Scientist: The target is NGG1p interacting factor NIF3 from Methylophaga: MADTLLKLVFFVHESHKEVVKQAIFAAGAGQYDGYDSCCWESQGMGQFRPLAGSQPYIGQQGQVEYVPEFRIETVCPSQKIKPILQALISAHPYETPAYEVWSVKTLDDF

The starting nanobody is: QVQLQESGGGLVQPGGSLRLSCAASGTIVSRVAMGWYRQAPGKERELVASITEKGYIYYAESVEGRFTISRDNVKNTLYLQMNSLKPEDTAMYYCRDFDSDSWGQGTQVTVSS

Co-folded model of the target and the binder:
């Protein structure tokens, strides 16, 4: 079966942005068509409200918190996604970082 | 205010070893991500090694297997053990606290015969 292309997106504060990017690139993220270290980043504002029973790293129960952070997007080969996600989780300052992975199609898929 | 002071640099022959120290105040080395950078003459500053508060360690390919980053939480100090030194390792070495974006003043490492 041919390797499929995945998109990884995650969110990280500026202080750990480069450390986490280096971790996932070392694990195989961001390699595409003769290039490596490929990603896109955008700065934004995350938000959440901790609910009763939560143990928030940031903020207080019942209050909406706003956190400046970066959204990082990169491509990953499907065969390497597991070690890439393990590297992300290990390097990220949060115990449970926000991330998503989805399949992408390219011209060859049509 | 975070203050970082590097020490342990010097002149060494190829194949030799040095241990760099970065004494920190105003931060706790085990609670932040920290790293070592180096800048050789005519080159840009590059990340050599880093360690996160969770213990994830990164090494640049050029030093992997020869350098070891570590920390001593009692002395609040970050270390870089450099073994099998090569002339290409000659550079000013800097300690960085990524969380505060603070830098030390650097310590010179020179590897020559």
């Amino acid at each position: 079966m041919a390797d499929t292309l995945l998109k990884l997106v995650f969110f990280v504060h500026e202080s750990h942005k480069e450390v986490v990017k280096q971790a996932i690139f070392a694990a195989g993220a961001g390699q595409y068509d003769g290039y490596d270290s490929c990603c896109w980043e955008s700065q934004g504002m995350g938000q959440f409200r901790p609910l009763a029973g939560s143990q928030p790293y940031i903020g207080q129960q019942g209050q909406v918190e706003y956190v400046p952070e970066f959204r990082i997007e990169t491509v990953c080969p499907s065969q390497k996604i597991k070690p890439i996600l393990q590297a992300l989780i290990s390097a990220h300052p949060y115990e449970t970082p926000a991330y998503e992975v989805w399949s992408v199609k390219t011209l060859d898929d049509f | 205010q975070v203050q970082l002071q590097e020490s342990g640099g010097g002149l060494v022959q190829p194949g030799g070893s040095l241990r760099l120290s970065c004494a920190a105040s105003g931060t706790i080395v085990s609670r932040v991500a920290m790293g070592w950078y180096r800048q050789a003459p005519g080159k840009e500053r590059e990340l050599v090694a880093s360690i996160t508060e969770k213990g994830y360690i990164y090494y640049a390919e050029s030093v992997e297997g020869r350098f070891t980053i570590s920390r001593d939480n009692v002395k609040n100090t970050l270390y870089l053990q450099m073994n099998s030194l090569k002339p290409e390792d000659t550079a000013m070495y800097y300690c960085r606290d990524f969380d505060s974006d603070s830098w030390g003043q650097g310590t010179q490492v020179t590897v020559s015969s």

Colleague: All structures and outcomes here are computed predictions, plausible but unverified by measurement.

Scientist: Numbering each chain sequentially, the first round makes T52F and Y56E in the binder's CDR2. Thr52 grazes target Val19, Ser90 and Ala91; Tyr56 rests against target Ala23, Ser90 and Ala91. Do these mutations raise binding?

Colleague: They don't; they lower predicted binding. No reliable pose emerges, so contacts cannot explain why.

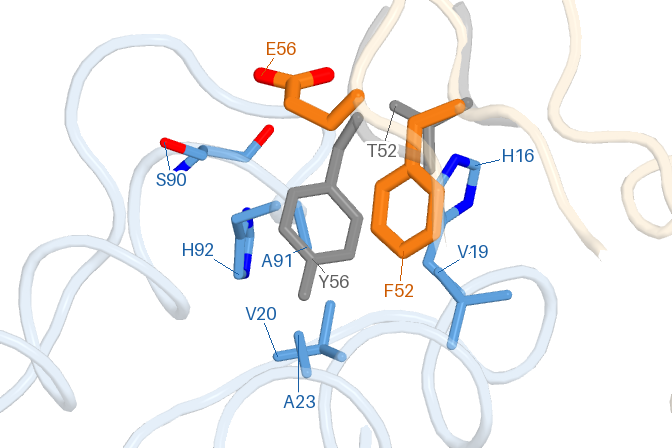
T52F and Y56E overlaid on the earlier pose, with old side chains gray, new ones orange and target residues, including Val19 and Ala91, blue. Dashes in these pictures mark polar contacts in a single prediction; the text counts only contacts that most of the models share.

Scientist: Back on the starting design, binder Ser50 and Thr52 both brush target Val19. Do S50T and T52N make the binder less effective?

Colleague: No, it is predicted to bind more effectively, and becomes the incumbent. The pose shifts: Thr50 still brushes Val19, while Asn52 meets target His16. Binder Tyr56 gains Val19, and both it and Lys54 hydrogen-bond to the target's Ser90 backbone. These gains may outweigh lost packing from binder Ala33 and Glu53 onto His16, and Lys54's lost bond to target Ile89.

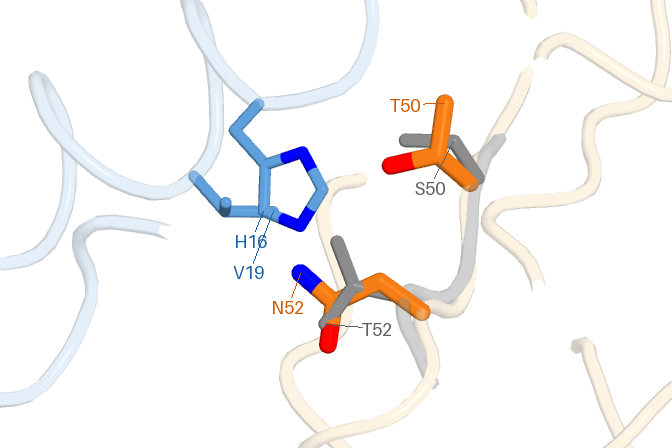
S50T and T52N near target His16 and Val19, with the old binder overlaid on the new pose.

Scientist: Next come N52T, R96S and F98V. Asn52 touches target His16; in CDR3, Arg96 forms a salt bridge with target Glu14, and Phe98 contacts Glu14 and Ser15. Is affinity left intact?

Colleague: Predicted affinity actually increases greatly, making this the incumbent. Thr52 touches target His16 and Val19, Val98 keeps Glu14 and Ser15, and Ser96 has no stable partner. Binder Thr50 and Tyr58 settle against Val19, and Asp99 reaches target His13. Smaller side chains may allow a closer fit that outweighs the salt bridge, though no mutation earns credit alone.

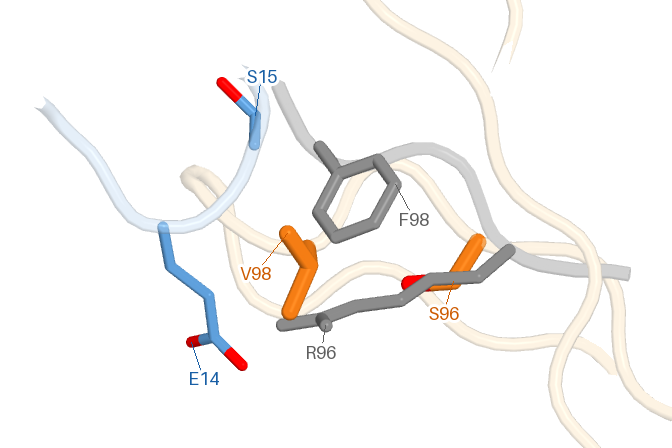
F98V and R96S near target Glu14 and Ser15.

Scientist: Binder Val98 touches target Glu14 and Ser15; Asp99 touches target His13 and hydrogen-bonds to Ser15's side chain and backbone. Which binds more tightly, a variant with V98K and D99L or the incumbent?

Colleague: The incumbent, as modelled. Lys98 keeps only Ser15, while Leu99 moves to target Tyr57 and Ile58, and binder Glu53 bonds to that tyrosine. Leucine's side chain cannot replace aspartate's hydrogen bonds, which probably contributes.

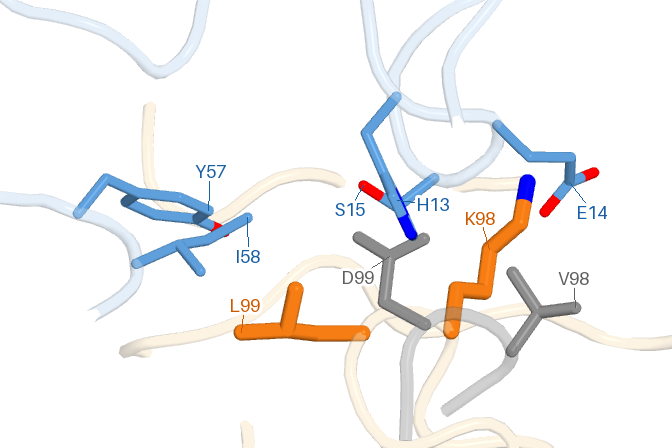
D99L and V98K with target Ser15, Tyr57 and Ile58.

Scientist: Binder Tyr56 lies against target Val19, Ser90 and Ala91, hydrogen-bonding to Ser90; Tyr58 covers target Glu18 and Val19. Say whether Y56R and Y58R raise binding.

Colleague: They don't; predicted binding falls sharply, with no dependable pose. Flexible, charged arginines may cover this partly nonpolar helical surface less well than aromatic rings.

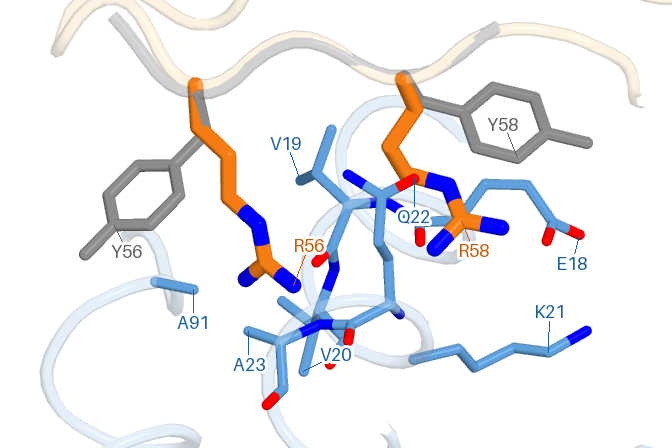
Y56R and Y58R overlaid on the earlier pose near target Glu18, Val19 and Ala91.

Scientist: Binder Glu53 hydrogen-bonds to target His16, and Asp99 to target Ser15. Do E53I and D99Q render the binder less effective?

Colleague: Yes, in the prediction. The binder repositions, with Ile53 against target Glu95 and Gln99 against target Tyr57, Ile58, Pro93 and Tyr94. Binder Thr50 gains a bond to His16, but Thr52 loses His16 and Val19. The two acidic residues may help hold the incumbent's orientation.

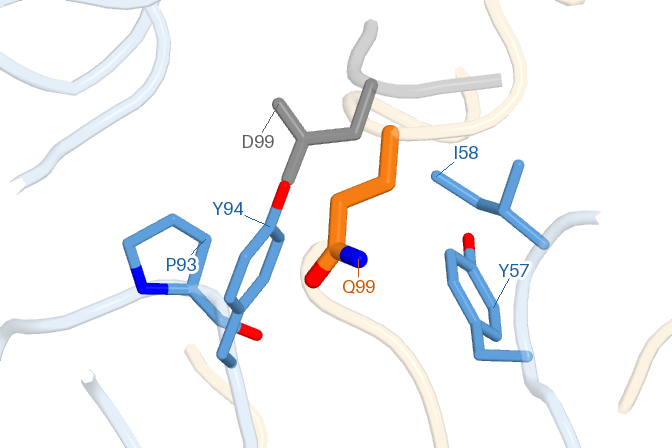
D99Q near target Tyr57, Ile58, Pro93 and Tyr94, with the old binder overlaid on the new pose.

Scientist: Binder Thr50 and Tyr56 both touch target Val19, and Tyr56 bonds to target Ser90. Do T50I and Y56L leave affinity intact?

Colleague: No, computed affinity drops. Ile50 only skims target Ser15 and Val19; Leu56 keeps Val19 and Ala91 but loses Ser90. Binder Asp99 also loses much of its hold. Hydrophobicity alone seems insufficient without the fitting shape and polar groups.

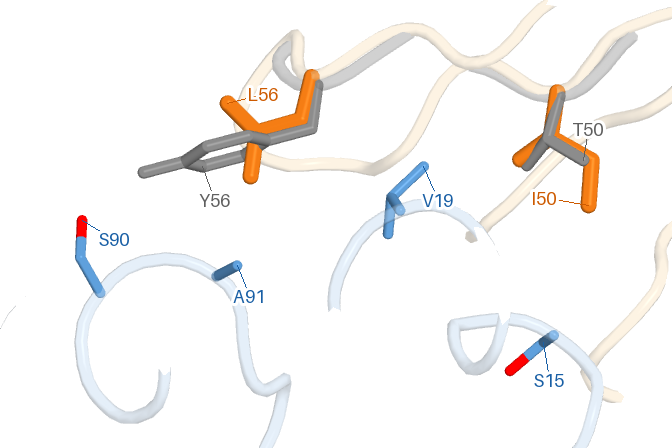
Y56L and T50I with target Ser15, Val19, Ser90 and Ala91.

Scientist: Beside Tyr56 and its bond to target Ser90, binder Ile57 bonds through its backbone to target Gln22. Compare Y56R plus I57R with the incumbent: which binds more tightly?

Colleague: The incumbent, by a wide predicted margin. Yet both hydrogen bonds survive, and Arg56 still touches target Val19 and Ala91, so local contacts explain little. Binder Asp99 loosens from target His13 and Ser15, suggesting a disturbance across the interface.

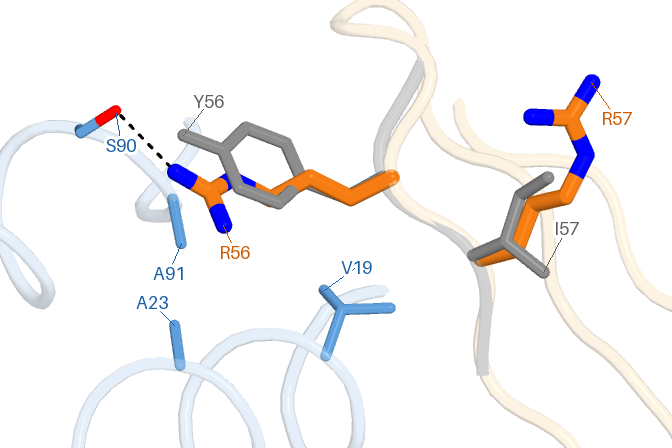
Y56R and I57R with target Val19, Ala23, Ser90 and Ala91.

Scientist: Binder Thr50 and Thr52 sit against target Val19, while Thr52 and Glu53 engage target His16. Do T50V, T52Q and E53R raise binding?

Colleague: They don't; expected binding is much lower, and the placement is uncertain. Longer side chains at 52 and 53, with a charge reversal, may fit poorly around His16.

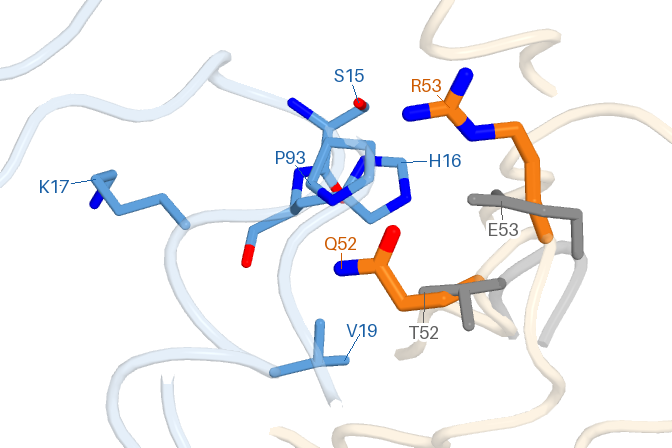
T52Q and E53R overlaid on the earlier pose near target His16 and Val19.

Scientist: T50D, T52E and D99V replace those same threonines on target Val19 and the aspartate on target Ser15. Is the binder less effective?

Colleague: Yes, far less by prediction, with no convincing pose. Burying carboxylates against valine is probably costly, and Val99 lacks a hydrogen-bonding side chain.

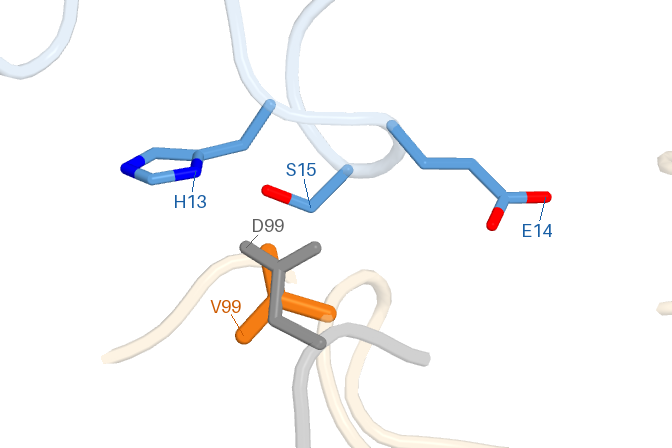
D99V overlaid on the earlier pose near target His13, Glu14 and Ser15.

Scientist: Binder Thr52 contacts target His16 and Val19, while Val98 and Asp99 span target His13 to Ser15. Does affinity stay intact with T52Q, V98Y and D99R?

Colleague: No, predicted affinity drops steeply, and no trustworthy arrangement appears. All three replacements are larger, so crowding is plausible.

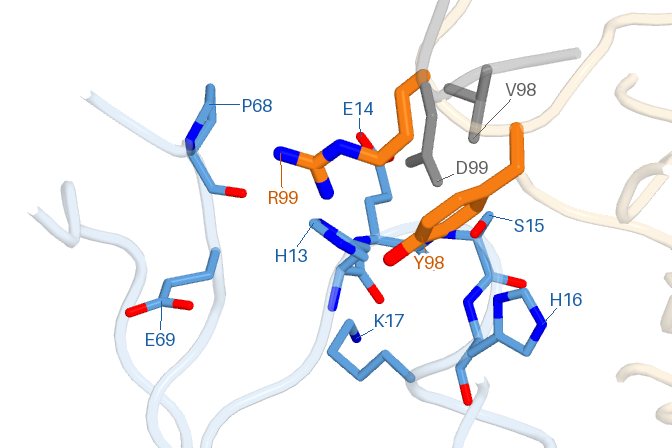
D99R and V98Y overlaid on the earlier pose near target His13, Glu14 and Ser15.

Scientist: T50I and D99N change the binder's threonine on target Val19 and aspartate on target Ser15. Which binds more tightly, this variant or the incumbent?

Colleague: The incumbent is predicted to, by far; the variant has no clear pose. Asparagine preserves aspartate's size but not its charge, and isoleucine trades threonine's hydroxyl for bulk. Either could matter.

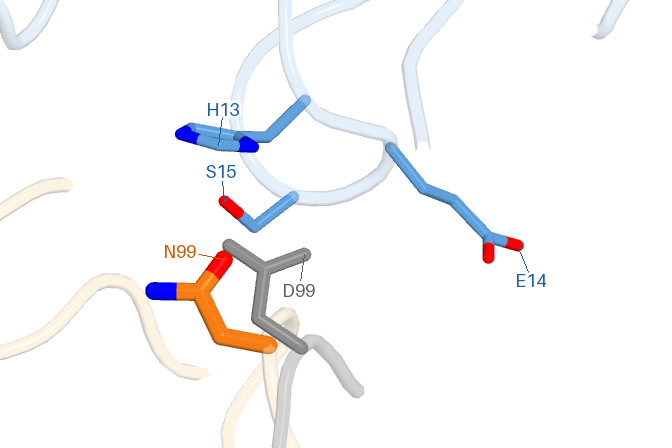
D99N overlaid on the earlier pose near target His13, Glu14 and Ser15.

Scientist: Binder Tyr56 bonds to target Ser90, and Tyr58 lies over target Glu18 and Val19. Say whether Y56F and Y58N raise binding.

Colleague: They don't; modelled binding weakens greatly, leaving the contacts uncertain. Phenylalanine lacks the hydroxyl and asparagine the ring, so both bonding and packing may suffer.

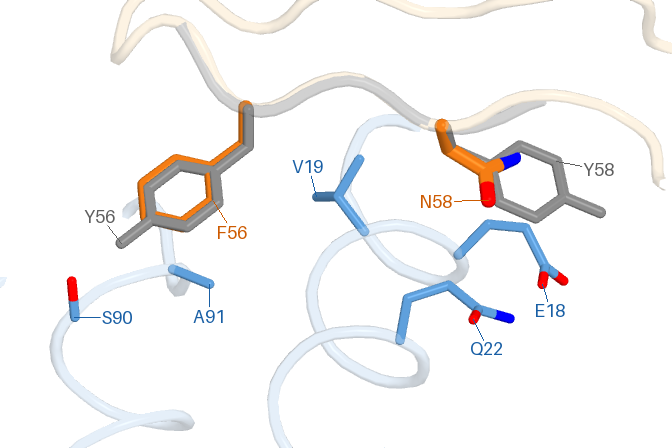
Y56F and Y58N with target Glu18, Val19 and Ser90.

Scientist: Binder Lys54 bonds to the backbone of target Ser90 and His92, while Tyr56 and Tyr58 share target Val19. Do K54Y, Y56H and Y58R make binding less effective?

Colleague: Yes, much less in the model, which cannot place the binder reliably. Losing lysine's amine, a good partner for backbone carbonyls, may compound the loss of both tyrosines.

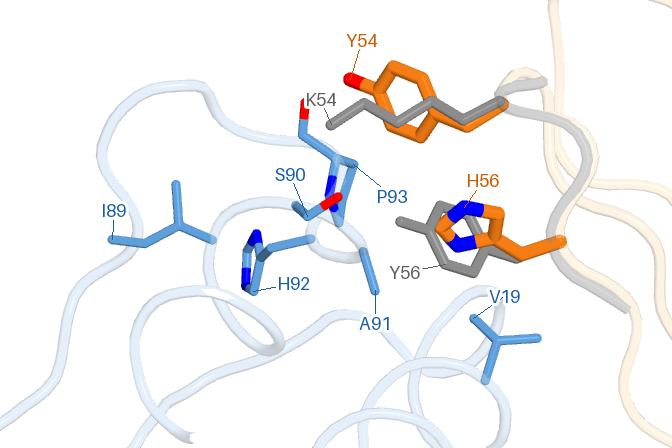
K54Y and Y56H overlaid on the earlier pose near target Ser90, Ala91 and His92.

Scientist: Binder Glu53, Tyr56 and Val98 meet target His16, Ser90 and Glu14, respectively. Do E53I, Y56I and V98K preserve affinity?

Colleague: No, expected affinity falls heavily, without a credible pose. Neither isoleucine side chain can hydrogen-bond, which may be part of the cost.

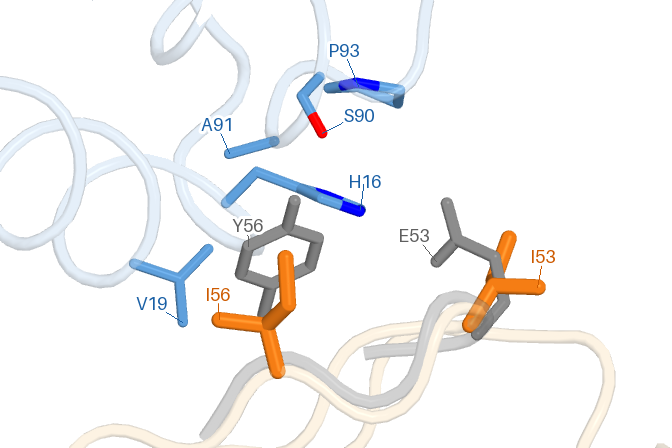
Y56I and E53I overlaid on the earlier pose near target His16, Val19 and Ser90.

Scientist: Binder Thr52 and Glu53 contact target His16, and Tyr58 contacts target Glu18 and Val19. Which binds more tightly, the incumbent or a variant with T52V, E53P and Y58H?

Colleague: Predictions strongly favor the incumbent, and the variant's pose is unresolved. Proline may distort CDR2, though its effect cannot be separated from the others.

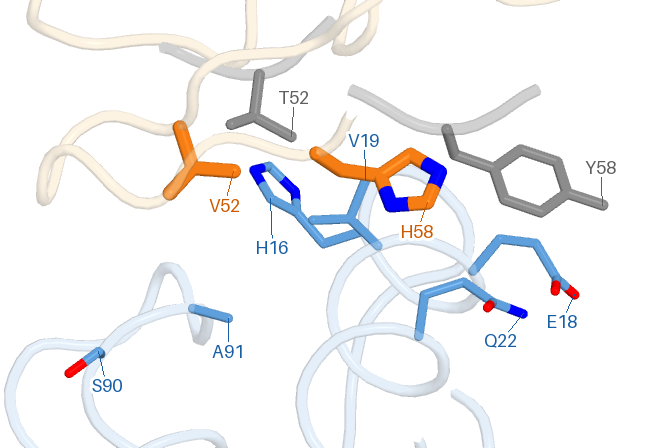
T52V and Y58H with target His16, Glu18 and Val19.

Scientist: Binder Thr52 rests on target His16 and Val19, and Asp99 on target His13 and Ser15. Do T52H and D99H raise binding?

Colleague: They don't; predicted binding is far lower, with no reliable contacts to inspect. The rings may be too bulky where short polar side chains fit.

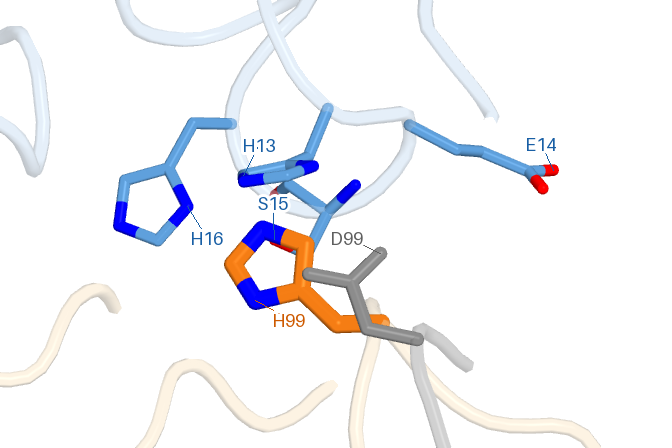
D99H overlaid on the earlier pose near target His13, Ser15 and His16.

Scientist: Which design comes out best overall?

Colleague: The incumbent from round three, predicted to bind far better than the start, with a confidently modelled interface. It carries S50T, R96S and F98V, with Thr52 restored: QVQLQESGGGLVQPGGSLRLSCAASGTIVSRVAMGWYRQAPGKERELVATITEKGYIYYAESVEGRFTISRDNVKNTLYLQMNSLKPEDTAMYYCSDVDSDSWGQGTQVTVSS

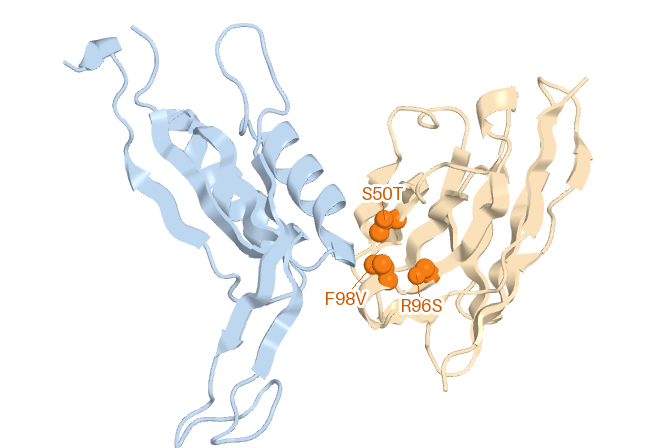
The final complex, with the target pale blue, the binder pale orange and the side chains changed by S50T, R96S and F98V as orange spheres.

Scientist: What does this target want from a binder?

Colleague: The predictions favor a CDR2 fitted around target Val19: compact threonines at 50 and 52, and tyrosines at 56 and 58, with Tyr56 also bonding to target Ser90. Binder Glu53 supplies a hydrogen bond to target His16, and Lys54 bonds to the target's backbone at Ser90 and His92. In CDR3, they favor small residues at 96 and 98, and aspartate at 99 to engage target His13 and Ser15.

They disfavor bulk or charge at 50 and 52, replacing the tyrosines, and giving up Glu53 or Asp99. Because the mutations come in groups, each single-position preference remains an inference.